The binder covered a patch on a DUF86 domain-containing protein that was formed by two helical stretches and the loop between them. Nonpolar side chains and a glycine lay in the middle of this surface, with charged and polar residues around the rim. Every structure and outcome described here was predicted by computation, and none came from a binding experiment.

Target sequence: MKDIKPFLRHIIDECEYLENASRNLEFEQFIKDETLKRAFVRSLEIIGEAAKNIPDDIKNKYKHIPWKQIAGLRDVLIHKYFGVDYKNVWKIVKEDIPKLKEDISKILEGLK

Starting binder sequence: SRNLSPKVKEQLAFLEGQIKKADDEEQGARLVKFLVSLVKPGFTEREVKIIYEESEKIIKRVMAAQQ

In this helical, 67-residue minibinder, the second helix laid L31, F34, L35, L38 and V39 along the target, against Q69, G72, L73, V76, I92 and their neighbors. From the binder's first helix, F14 rested on target D75 and V76, while binder D23, in the connecting loop, formed a salt bridge with target K68. Each variant was made from the best design up to that point, called the parent, and compared with it.

## Variant 1: L35F

L35F was predicted to boost binding. The leucine, in the binder's second helix, had packed on target G72 and V76; phenylalanine kept both and also reached Q69. Glycine leaves a shallow hollow on a helix surface, and a flat ring probably covered it more fully. Binder L31 gained contact with target K68, although binder Q18 lost its hydrogen bond to target D75 and binder L38 left target V76. This variant became the parent.

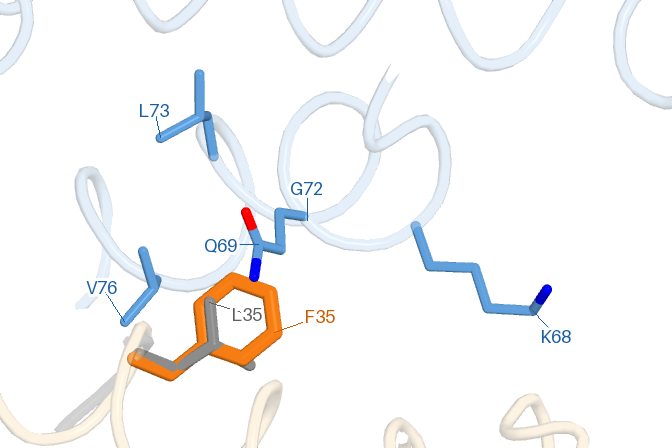
L35F is shown near target Q69, G72 and V76, with the old side chain in gray, the new one in orange and target residues in blue. These views use one predicted model apiece and draw its polar contacts as dashes; the text goes by what most predictions agree on, which may be fewer bonds.

## Variant 2: Q11E+F35I

Q11E+F35I was computed to be strongly unfavorable, and no reliable bound pose emerged. Q11, in the binder's first helix, had packed on target F82. Glutamate added a charge there, while branched isoleucine may have been a poor substitute for the ring over target G72. Either could have been responsible, and the parent stayed.

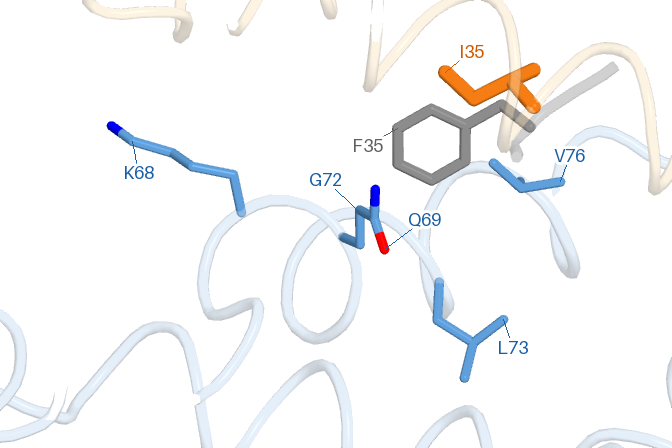
F35I is shown with target Q69, G72 and V76.

## Variant 3: L4M+S37G

With L4M+S37G, predicted binding was greatly improved. Binder position 4, in the opening loop, had no persistent target contact as leucine or methionine. At binder position 37, glycine kept serine's backbone hydrogen bond to target N88. Nearby, binder G42 gained a backbone hydrogen bond with target G83, and binder V39 picked up target V76 and K80, while binder V39 and F43 both left target F82.

Removing the serine side chain may have let the end of the second helix settle differently against the target loop, but neither mutation was tested alone. Both were carried forward in the new parent.

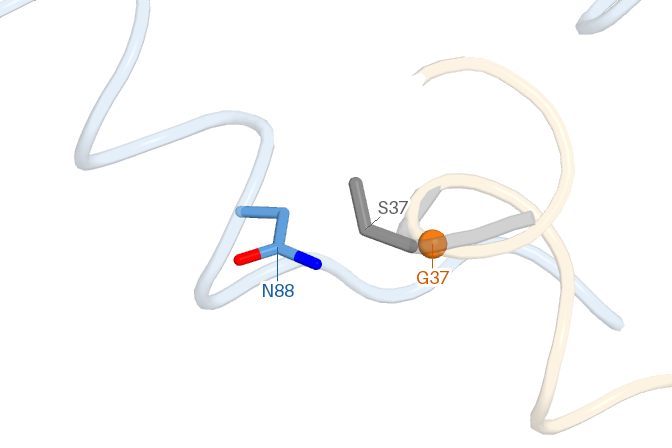
S37G is shown beside target N88.

## Variant 4: K21D

K21D left predicted binding essentially unchanged. K21, in the binder's first helix, had packed on target K68, whereas the shorter aspartate only grazed it and formed no salt bridge. Binder V39 also lost contact with target K80. An opposite charge seemed to offer little at that distance, and the mutation was not kept.

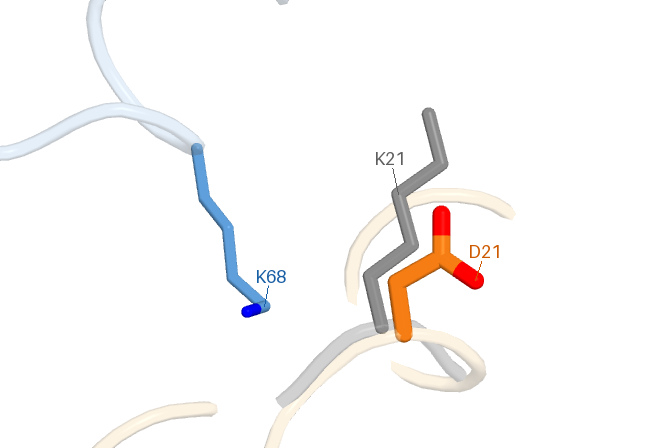
K21D is shown beside target K68.

## Variant 5: L31M+F34A

The L31M+F34A variant was predicted to bind far worse and could not be placed confidently on the target. In the parent, L31 had packed on target K68 and Q69, and F34 on target Q69, L73 and I92. Losing the ring probably left that largely nonpolar site unfilled, though the flexible methionine may have contributed.

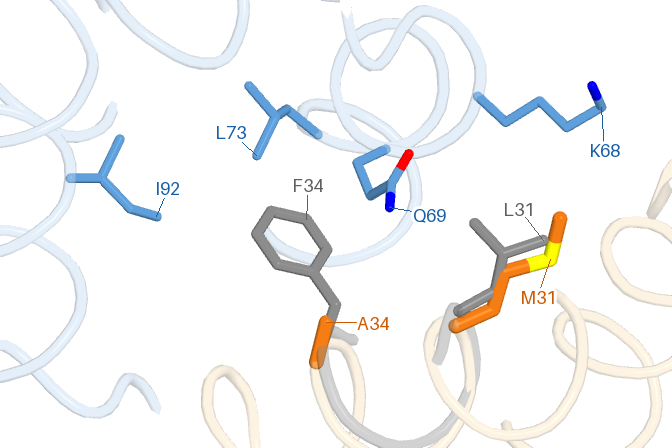
F34A and L31M are shown with target K68, Q69, L73 and I92, with the variant laid onto the parent's pose.

## Variant 6: K21W+L38M

Predicted binding was sharply reduced by K21W+L38M. Tryptophan packed on target K68, as lysine had. Binder L38 had lain against target N88 and I92; methionine kept I92 and the backbone hydrogen bond with target D85, but touched V76 and L77 in place of N88. These contacts did not clearly explain so large a drop, and the parent was retained.

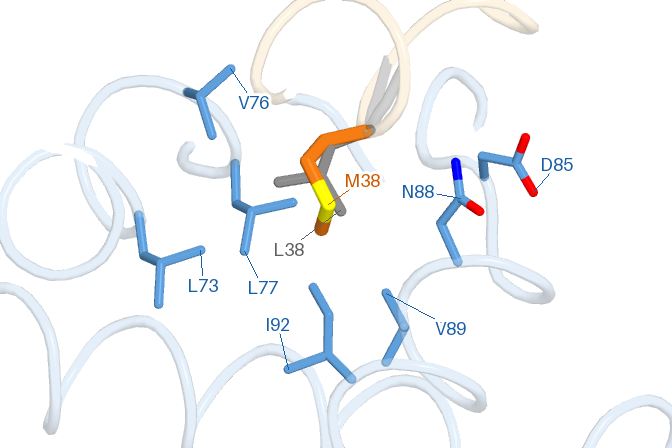
L38M is shown among target V76, L77, D85, N88 and I92.

## Variant 7: Q11R+F35Y

Q11R+F35Y was predicted to diminish binding severely, with no dependable pose. In this parent, Q11 formed a hydrogen bond with target K80, so arginine would have brought like charges together. Tyrosine added a hydroxyl to the ring lying over target G72 and V76, where it may have lacked room or a partner. The effects could not be separated.

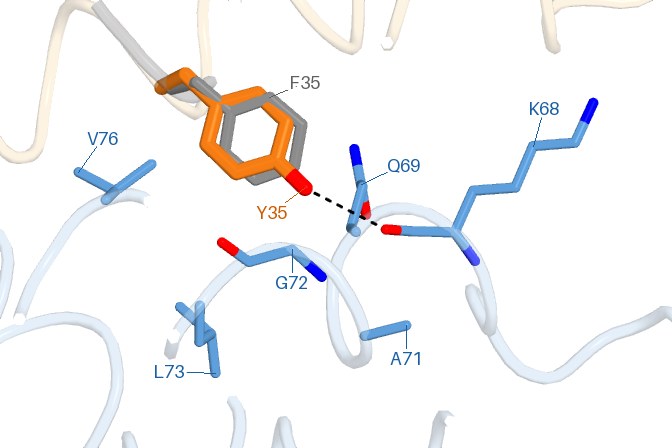
F35Y is shown with target Q69, G72 and V76.

## Variant 8: Q11E+L31I+L38T

For Q11E+L31I+L38T, the computed effect was highly unfavorable, and the binding mode was uncertain. Glutamate could in principle have paired with target K80. However, both leucines in the binder's second helix became beta-branched residues, which suit helices less well, and threonine offered less nonpolar surface to target I92. No single cause was established.

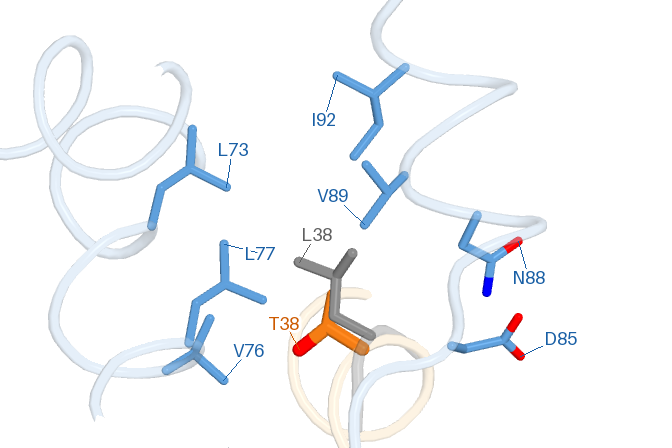
L38T is shown near target D85, N88 and I92, with the variant laid onto the parent's pose.

## Variant 9: F14L+L38Y+P41L

Combining F14L+L38Y+P41L greatly reduced predicted binding and left no trustworthy model of the complex. The parent's F14 had covered target D75 and V76, and its P41 had fitted against target G83, V84 and D85. Bulkier side chains at binder positions 38 and 41 might have crowded this loop and disturbed the backbone hydrogen bonds to it.

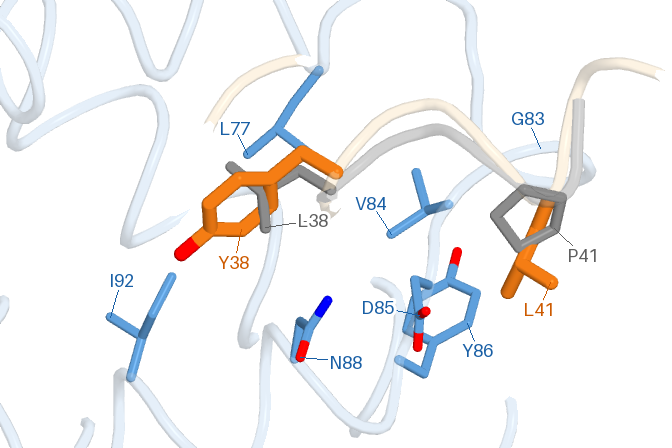
L38Y and P41L are shown near target G83, V84, D85, N88 and I92, with the variant laid onto the parent's pose.

## Variant 10: Q18R+F35E

Q18R+F35E was predicted to bind much worse than the parent, and its position on the target was unresolved. Q18, in the binder's first helix, had only brushed target K68 and G72. Arginine could have been repelled by that lysine, but the likelier cost was replacing the binder's F35 ring with a carboxylate over nonpolar surface.

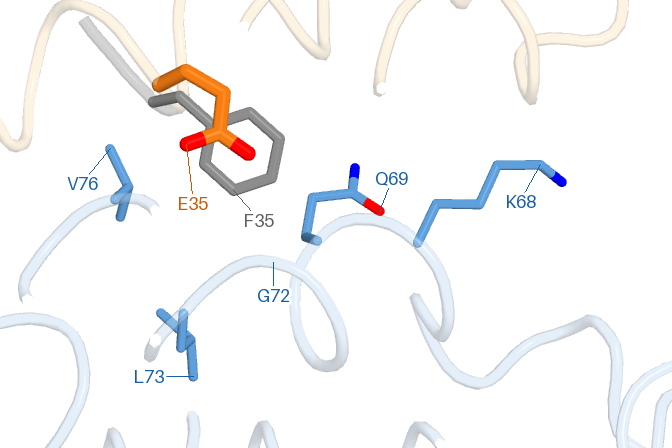
F35E is shown with target Q69, G72 and V76, with the variant laid onto the parent's pose.

## Variant 11: Q27R+L38M

The pair Q27R+L38M was computed to be very unfavorable and gave no credible pose. Q27, early in the binder's second helix, had packed on target K68, so arginine plausibly introduced repulsion. L38M had also been present in variant 6, which cast suspicion on it without isolating its effect.

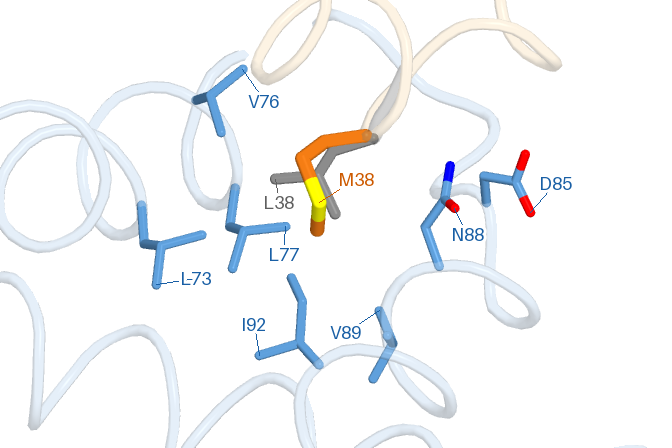
L38M is shown with target V76, L77, N88 and I92.

## Variant 12: Q11F+Q27E+P41D

Predicted binding was reduced with Q11F+Q27E+P41D. Binder F11 packed on target F82 in place of the hydrogen bond to K80, and binder E27 added a salt bridge with target K68. Binder D41 lost proline's packing on target G83 and V84 and sat close to target D85, a like charge.

Elsewhere, binder K7 gained contacts with target Y81 and F82, while binder K21 left target K68 and binder V39 left target V76 and K80. Repulsion and lost packing may have outweighed the gains. None of the mutations was kept from this variant.

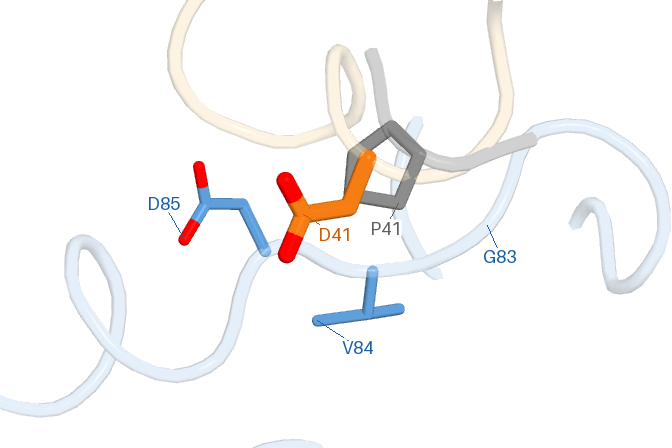
P41D is shown against target G83, V84 and D85.

## Variant 13: K21L+F35H

K21L+F35H was predicted to diminish binding substantially, and the binder found no well-defined placement. Leucine replaced the lysine that had touched target K68. Histidine preserved a ring at binder position 35, but a smaller, more polar one that probably suited target G72 and V76 less well. Neither mutation was examined separately.

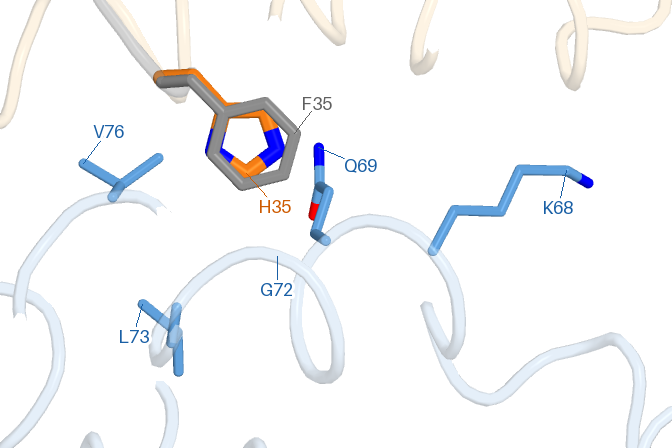
F35H is shown with target Q69, G72 and V76.

## Variant 14: F14Y

On its own, F14Y greatly reduced predicted binding, leaving no convincing pose. The only addition was a hydroxyl on the binder ring that had packed on target D75 and V76. This suggested a close fit, with little room for an extra atom or a penalty for burying a polar group.

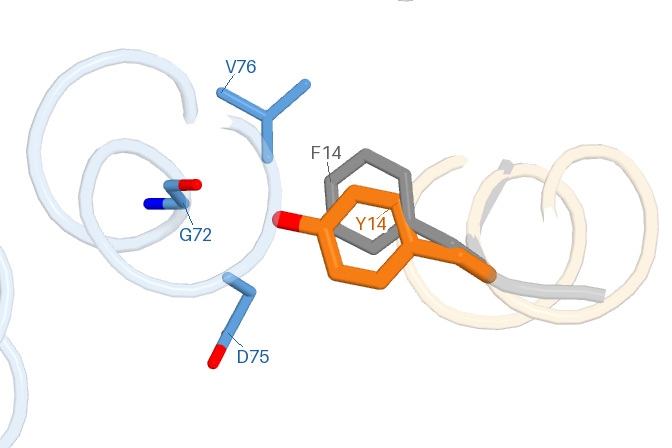
F14Y is shown near target G72, D75 and V76, with the variant laid onto the parent's pose.

## Variant 15: F34W

The single mutation F34W was computed to be markedly unfavorable. Tryptophan retained the packing on target Q69, L73 and I92 and even added a hydrogen bond to the Q69 backbone. Binder F43 regained target F82, but binder F35 lost target Q69 and binder V39 lost target K80. The larger ring may have nudged the helix out of its best position, although the contacts only partly explained the drop.

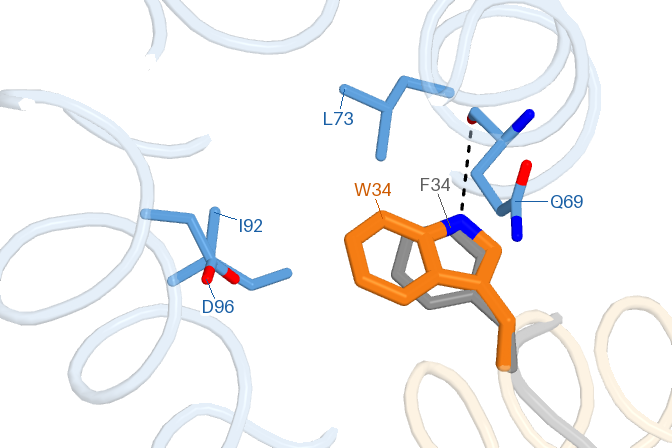
F34W is shown with target Q69, L73 and I92.

## Variant 16: Q11M+F14L+Q27Y

Q11M+F14L+Q27Y was predicted to bind worse. Binder M11 traded the hydrogen bond to target K80 for packing on F82, binder L14 kept target V76 but lost D75, and binder Y27 still packed on target K68.

Binder K7 gained target Y81 and F82, and binder E10 also met F82. Meanwhile, binder V39 left target K80, and binder P41 and G42 lost their packing and hydrogen bond, respectively, with target G83. As in variant 12, first-helix contacts apparently grew at the second helix's expense. The parent stayed.

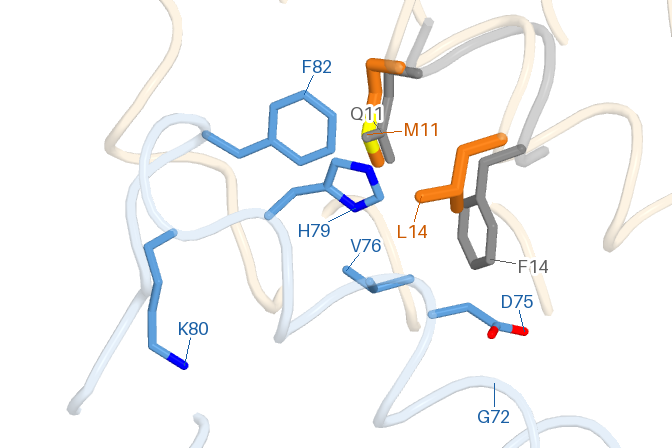
F14L and Q11M are shown with target D75, V76, K80 and F82.

## Variant 17: F35A

F35A alone was predicted to diminish binding drastically, and no reliable complex was obtained. A methyl group could hardly span target Q69, G72 and V76 as the ring had. With no accompanying mutation, this was direct evidence that the modelled interface depended on side-chain bulk at binder position 35.

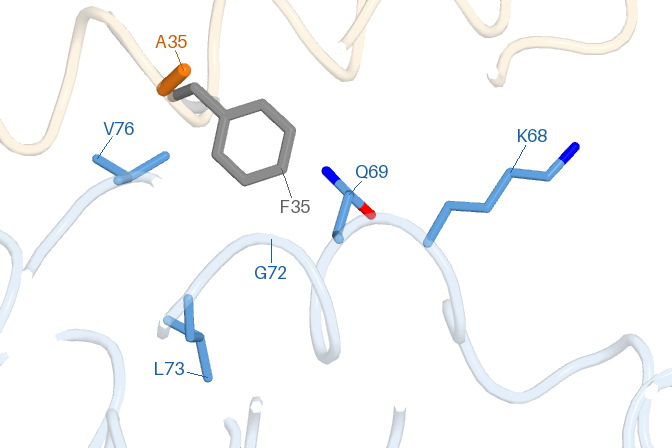
F35A is shown with target Q69, G72 and V76.

## Variant 18: R2N+Q27E+V36L

R2N+Q27E+V36L improved predicted binding. Binder positions 2, in the opening loop, and 36, in the second helix, made no lasting target contact before or after. Binder E27 kept glutamine's packing on target K68 and added a salt bridge, while binder K21 switched from packing on K68 to a backbone hydrogen bond with it.

The charge pair was the most visible explanation, but Q27E was never isolated, and it had also appeared in variant 12, where predicted binding fell. All three mutations passed into the new parent.

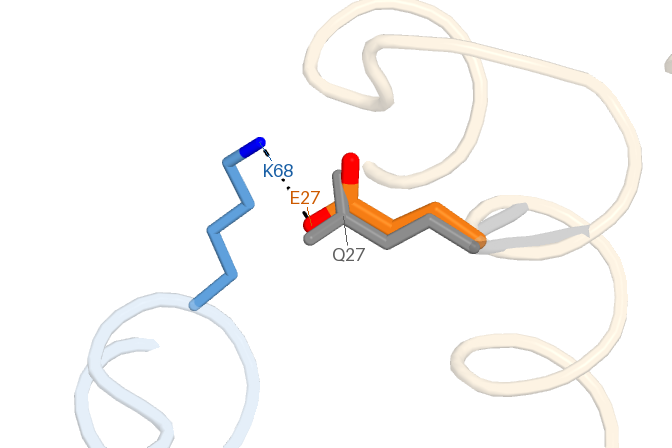
Q27E is shown beside target K68.

## Variant 19: F35I+G37S+E45K

Predicted binding was heavily reduced by F35I+G37S+E45K, with no clear pose remaining. The variant removed the ring over target G72, restored serine beside target N88, and reversed a charge in the binder's third helix that had no regular target contact. F35I, shared with variant 2, was a plausible cause, but the other mutations could have contributed. The parent was retained.

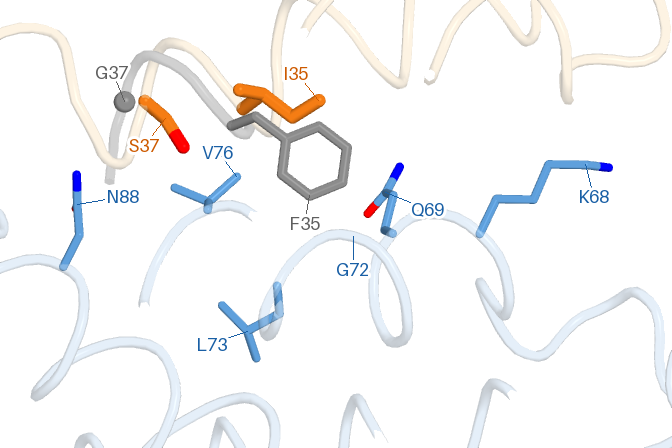
F35I and G37S are shown with target Q69, G72, V76 and N88.

## The resulting design

The best design overall was variant 18, which differed from the start by R2N+L4M+Q27E+L35F+V36L+S37G. It was predicted to bind far better than the starting binder, with a confidently modelled interface.

Final binder sequence: SNNMSPKVKEQLAFLEGQIKKADDEEEGARLVKFFLGLVKPGFTEREVKIIYEESEKIIKRVMAAQQ

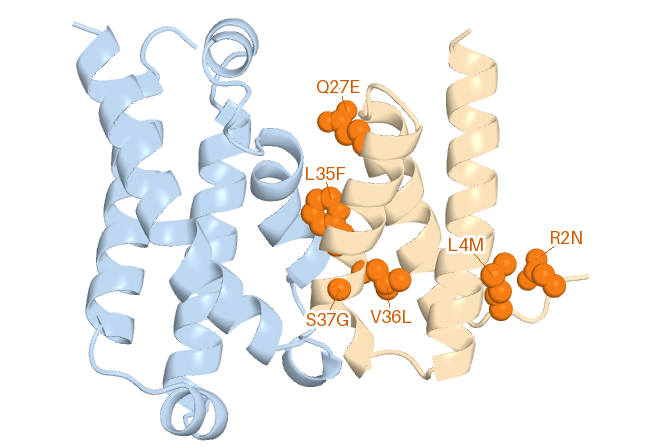
The whole final complex is shown with the target in pale blue, the binder in pale orange and the side chains that differ from the start as orange spheres.

## What the predictions favored

The predictions favored a nonpolar core of three binder phenylalanines: F14 on target D75 and V76, F34 on Q69, L73 and I92, and F35 over Q69, G72 and V76. Single mutations supported each. Phenylalanine was preferred to tyrosine at 14, to tryptophan at 34, and to leucine or alanine at 35. Binder L31 and V39 flanked this core.

Toward the target loop, the favored binder had G37, L38 and G42 making backbone hydrogen bonds with target N88, D85 and G83, respectively, and a compact P41 resting alongside. At the rim, it paired its D23 and E27 with target K68, and its Q11 with target K80. These preferences were less certain, because they came from modelled contacts and combined mutations.

The computed results argued most clearly against shrinking or enlarging the core rings or making them more polar. More tentatively, they discouraged replacing binder L38, placing an acid beside target D85, or pointing arginine toward target K68 or K80.